Interviewer: The target is an archaeal protein containing a nucleotidyltransferase domain.

Its sequence, possibly a single domain, is: MQIIRDTVINEARKEGVKVKDIILFGSRARGDYKEDSDWDLLIVVGSSPDRESVRRLQYRIYRALSRNRIYCDIIVVSEEYYVKYKNIVGTIAYYAHQEGKRVE

The starting minibinder, 83 residues long, is: GEEIFRVQIYIYPDGKLVTVLIKAKSINPPPRSLTTKLTGFLSDKEILELGKIVKEYNGKITEKKLEEFKKIIIEKFGLTQVN

The two are predicted to dock like this:
Amino acid sequence: MQIIRDTVINEARKEGVKVKDIILFGSRARGDYKEDSDWDLLIVVGSSPDRESVRRLQYRIYRALSRNRIYCDIIVVSEEYYVKYKNIVGTIAYYAHQEGKRVE
Amino acid sequence: GEEIFRVQIYIYPDGKLVTVLIKAKSINPPPRSLTTKLTGFLSDKEILELGKIVKEYNGKITEKKLEEFKKIIIEKFGLTQVN
């Protein structure tokens, strides 16, 4: 968990993005798909970066974690997005809020 | 016998543009994965309605039920499949 947090914060800093929260979720956090479990990492940021910056940050974090043999789908959202959608069933924010574990 | 998939459906709002990602994986060998991506412009009310339908279809479903779900949400919300 510490390597995940350190990696996320370091890559976000390089993009000038402030991290507000890191939430680990997905089928592995639910206990589903025992043999093919995957992990999703929701990263809540304090700004509303444009789409290209979001894609670039997601890719950088994915690569950095994979170099440490940690394989997660990386999803970056603004704090405004997270607050708006965390209670709407079916959204990524909803699943992170409902089933996720905060990475401290 | 009809093939059973474990299905997880994700809604990705981006303003009014919404992407729906449908991940379906065979529950039994041989392994088979199906991924469908749909997009459309949805209001907040429509996103809430979509979420209620998604809740009904997440889990273990047949291929027939998966196709039924796709048809329902494409027609109801005007979604377009993206490859």

What does the site look like?

Designer: The binder's first strand runs along target G90, T91 and I92, near Y81, Y85 and Y95. Its first helix meets the target loop bearing I88 and V89, while charged target residues, including R30 and D73, border the site. All structures and outcomes here are computed, and none rests on a binding measurement.

Interviewer: Each round is compared with the reference, the best design so far. What does the substitution I47V do?

Designer: Binder I47, in the first helix, grazes target Y85 and I88. The modelled interaction is about unchanged, so the start remains the reference. Valine brushes target I88 and T91, suggesting a peripheral position that can spare a carbon.

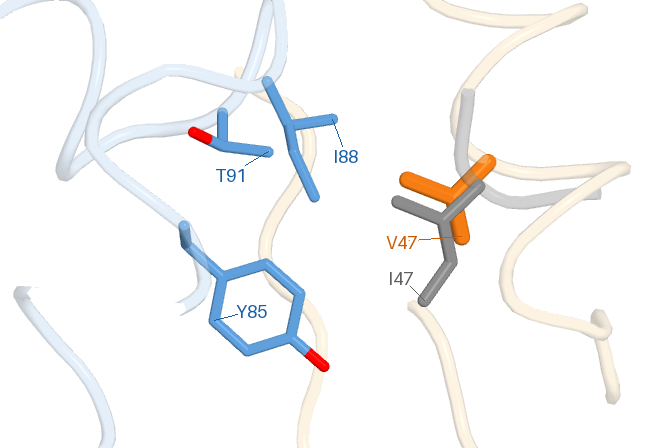
I47V beside target Y85, I88 and T91, with the old side chain gray, the new one orange and target residues blue. Throughout, dashed lines are the polar contacts of just the one model drawn; only those that persist from model to model count as bonds in the text.

Interviewer: What about Q8D?

Designer: Binder Q8, on the first strand, hydrogen-bonds to target R30 and Y95. The predicted loss is large. No reliable placement emerges, but in this setting the shorter aspartate may fail to replace glutamine's hydrogen bonds.

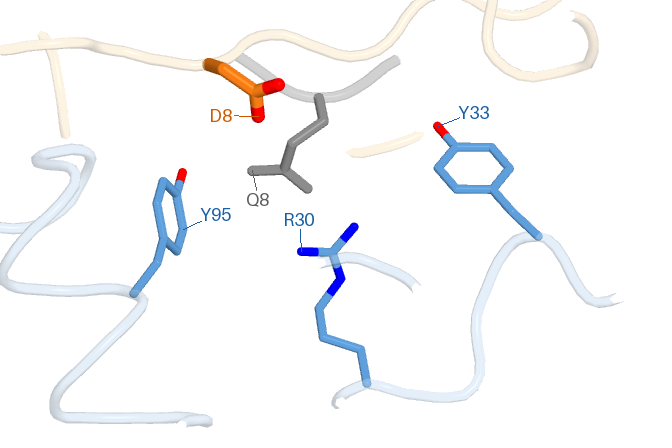
Q8D overlaid on the reference pose, near target R30, Y33 and Y95.

Interviewer: And R6K+K25D+D44E+K52E?

Designer: Binder strand residues R6 and K25 lie against target Y33 and D36, respectively. In the binder's helix, D44 forms a salt bridge with target K84, while K52 has no lasting partner. The variant is predicted to bind far more weakly. Its placement is uncertain, and no single substitution can be blamed.

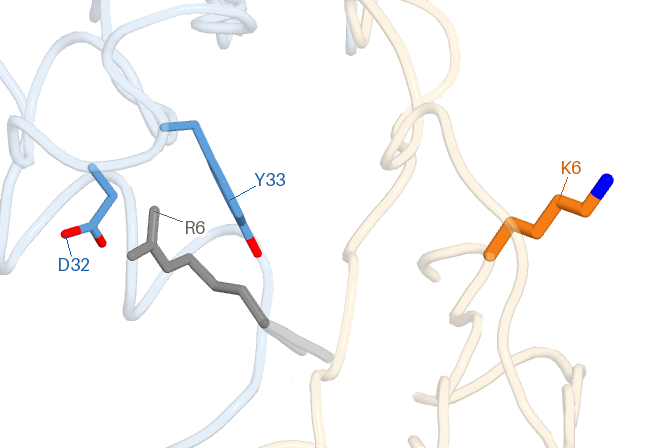
R6K overlaid on the reference pose, near target D32 and Y33.

Interviewer: How does R6L+I11K+D44E+N58D fare?

Designer: Besides R6 and D44, this alters binder loop residue N58, which hydrogen-bonds to target Y95, and first-strand I11, which pairs its backbone with target G90 and I92 and nestles against G90 and T91. The modelled interaction gets much weaker. The geometry is unresolved; burying a charge at position 11 is one possible cause.

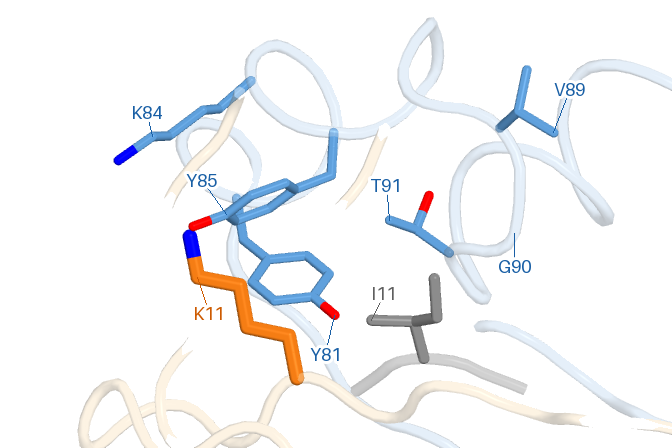
I11K overlaid on the reference pose, near target Y85, V89, G90 and T91.

Interviewer: What happens with R6Y+K23R+I47M+L48F?

Designer: Binder R6 touches target Y33, and second-strand K23 pairs with target D73. From the helix, I47 skims target Y85 and I88, and L48 rests on that same I88. There is a predicted loss, with no dependable pose. The bulkier side chains might fit less well.

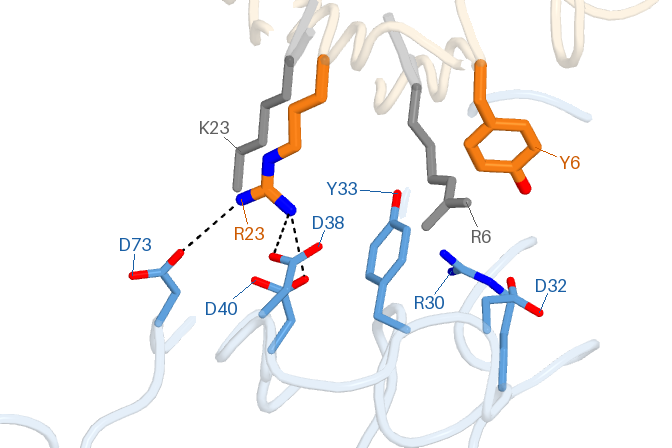
R6Y and K23R with target D32, Y33, D40 and D73.

Interviewer: And K25N alone?

Designer: Binder K25, on the second strand, leans on target D36. Predicted binding holds roughly level, and the reference stays. Asparagine finds no stable partner. Binder Y10 loses target I92 and binder K23 loses target D73, while binder I47 settles against target Y85, perhaps compensating.

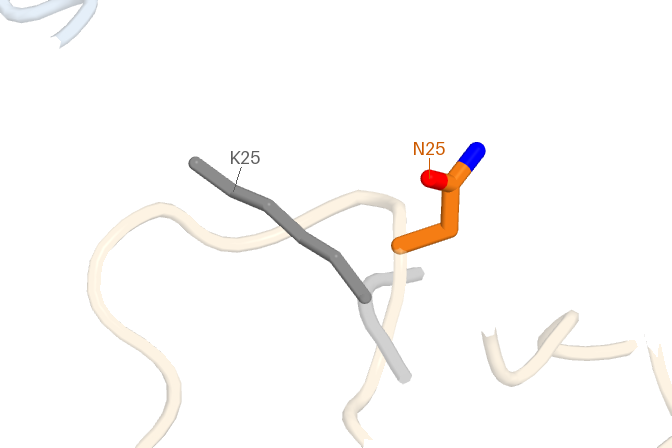
K25N, with the old binder overlaid on the new pose.

Interviewer: What does Q8H do?

Designer: It replaces the glutamine linking target R30 and Y95. The modelled interaction gets weaker. No trustworthy arrangement appears, though a rigid ring may struggle to reproduce those hydrogen bonds.

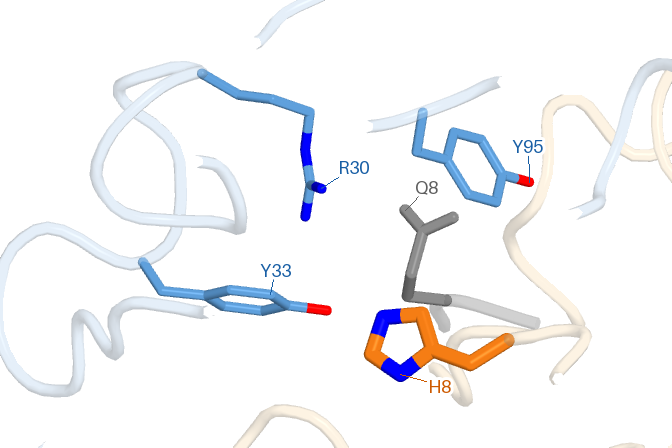
Q8H overlaid on the reference pose, near target R30, Y33 and Y95.

Interviewer: How about P13M?

Designer: Binder P13, on the first strand, sits against target Y85 and T91, and its backbone hydrogen-bonds to target Y81. This variant is predicted to bind more weakly. Its contacts are uncertain; proline's compact ring plausibly holds the backbone in a shape that suits these tyrosines.

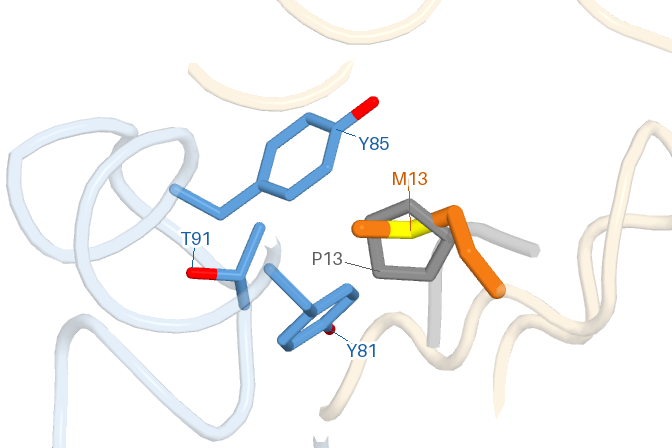
P13M with target Y81, Y85 and T91.

Interviewer: And I11Y?

Designer: Binder I11 fits against target G90 and T91, where the backbones pair. The result is a large predicted loss, without a credible pose. Tyrosine is probably too bulky here, and it lacks isoleucine's branching next to the backbone.

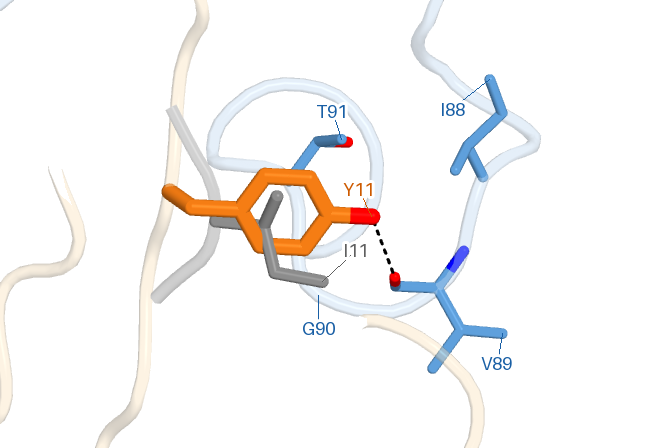
I11Y with target I88, V89, G90 and T91.

Interviewer: What comes of R6N+Q8N+D44E+G51A?

Designer: Binder R6 meets target Y33, Q8 meets target R30 and Y95, and D44 meets target K84. G51, in the binder's helix, just reaches target V89. The modelled interaction gets weaker, and the placement is unclear. Shortening residue 8 could cost hydrogen bonds, but that effect is not isolated.

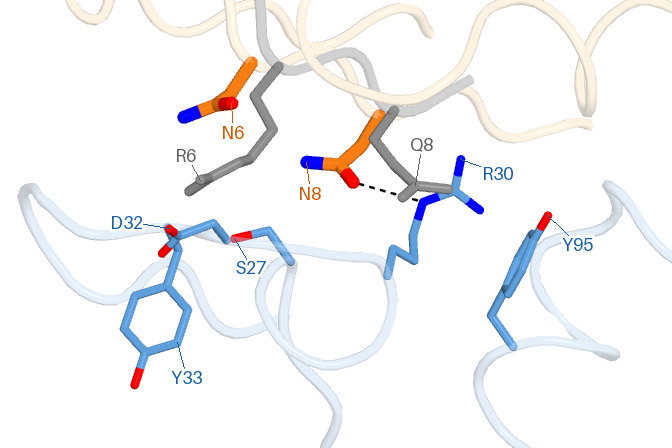
Q8N and R6N with target R30, D32, Y33 and Y95.

Interviewer: And R6E+T36F+G40A+G51A?

Designer: Binder R6 and G51 have those same partners, while third-strand T36 and G40 have no consistent ones. Predicted binding is about the same, so the start is still the reference. The binder shifts: E6 loses target Y33, F36 and A40 stay unengaged, and A51 grazes target I88 and V89. Binder Y10, P13 and D14 pick up target F25, V77 and R55, respectively, possibly offsetting the lost contact.

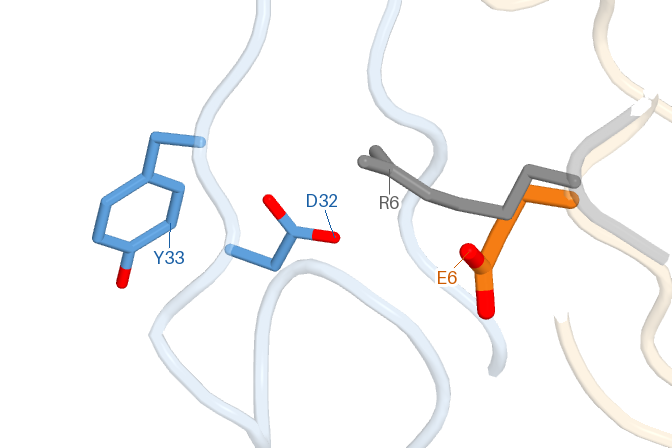
R6E with target D32 and Y33.

Interviewer: What about N58Q?

Designer: Binder N58 hydrogen-bonds from its loop to target Y95. This brings a predicted gain and becomes the reference. Glutamine keeps that bond, the binder repositions, and its K25 stops resting on target D36. The contacts do not explain the gain, though extra reach may let the binder sit more comfortably.

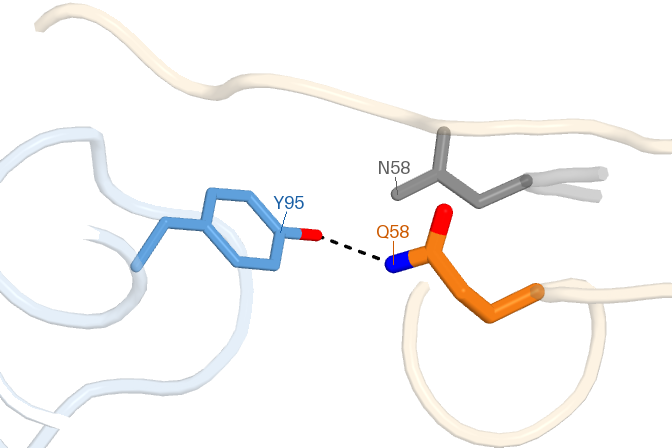
N58Q with target Y95.

Interviewer: With Q58 carried forward, what does I9L+Y10L+D14Y+V54W do?

Designer: On the binder's first strand, the I9 backbone hydrogen-bonds to target Y95, Y10 lies against target I92 and Y95, and D14 pairs with target R51. Its helix residue V54 skims target G90 and Y95. The modelled interaction gets far weaker, with no settled pose. Lost aromatic packing, a lost salt bridge or crowding by tryptophan could each contribute.

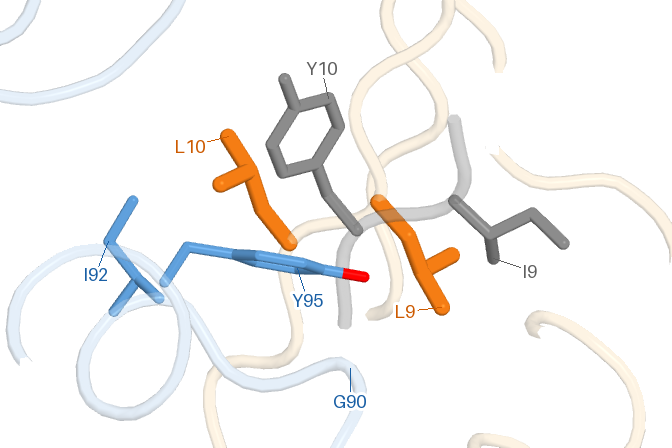
Y10L and I9L with target G90, I92 and Y95.

Interviewer: And Q8D on this reference?

Designer: Here binder Q8 only brushes target Y95. Predicted binding is essentially unchanged, and the substitution is not kept. D8 forms a salt bridge with target R30, and binder Y10, Y12 and K23 gain target F25, Y81 and D40, respectively. Aspartate probably costs less than before because, with Q58 present, Q8 has no hydrogen bonds to surrender.

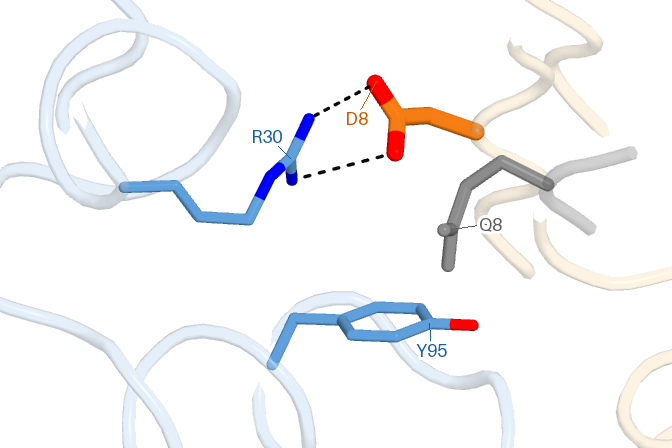
Q8D with target R30 and Y95.

Interviewer: How does I11F+Y12N+P13I+I47L fare?

Designer: Binder I11 pairs with the target backbone, Y12 touches target I92, P13 meets target Y81 and Y85, and I47 grazes target Y85 and I88. The variant is predicted to bind much more weakly. Its contacts cannot be assigned, but the results for I11Y and P13M make those strand positions likely contributors.

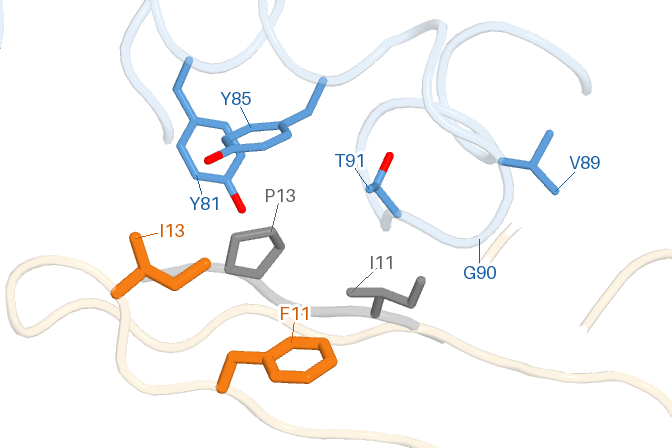
I11F and P13I overlaid on the reference pose, near target Y81, Y85, G90 and T91.

Interviewer: What about V7N+Q8D+T35K+T80I?

Designer: Binder Q8 lightly touches target Y95, while the binder's first-strand V7, third-strand T35 and loop T80 have no lasting target contacts. The predicted gain is large, and this becomes the reference. D8 forms a salt bridge with target R30, as does K35 with target D38; N7 and I80 remain unengaged. Binder R6, Y10 and Y12 gain packing against target D32, F25 and Y81, respectively. Since Q8D alone changes little, its companions seem to matter. Lysine suits the acidic patch, but its contribution is not isolated.

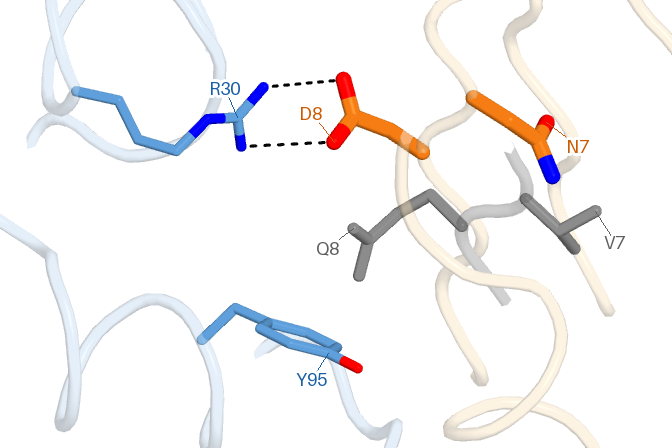
Q8D and V7N with target R30 and Y95.

Interviewer: Which design is best overall?

Designer: The one carrying V7N+Q8D+T35K+N58Q+T80I. It is predicted to bind far more tightly than the start, with a confidently modelled interface.

Its sequence is: GEEIFRNDIYIYPDGKLVTVLIKAKSINPPPRSLKTKLTGFLSDKEILELGKIVKEYQGKITEKKLEEFKKIIIEKFGLIQVN

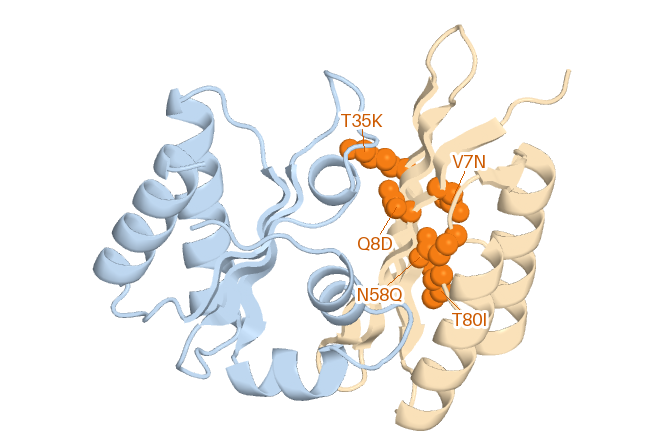
The final complex, with the target pale blue, the binder pale orange and side chains that differ from the start as orange spheres.

Interviewer: What does this target want from a binder?

Designer: The predictions favor a strand that pairs with the backbone of target G90 and I92, with isoleucine at binder position 11 and proline at 13. Aromatic side chains alternate with these: binder Y10 covers target F25, I92 and Y95, and binder Y12 covers target I75, Y81 and I92. The binder's L48 and K55 rest on target I88 and V89, and glutamine is preferred to asparagine at 58, facing target Y95.

Around that core, the favored design matches charges. Binder D8 and D14 face target R30 and R51. Binder R6, K25 and K35 face target D32, D36 and D38, while binder K23 reaches target D40 and D73. Some of this rim appears adaptable, since positions 6 and 25 can change without a predicted loss.

The predictions argue against tyrosine at 11 and methionine at 13, and less directly against other bulky or charged residues at 11. Position 8 depends on context: histidine or aspartate brings a predicted loss where glutamine is hydrogen-bonded, yet aspartate is tolerated alongside Q58.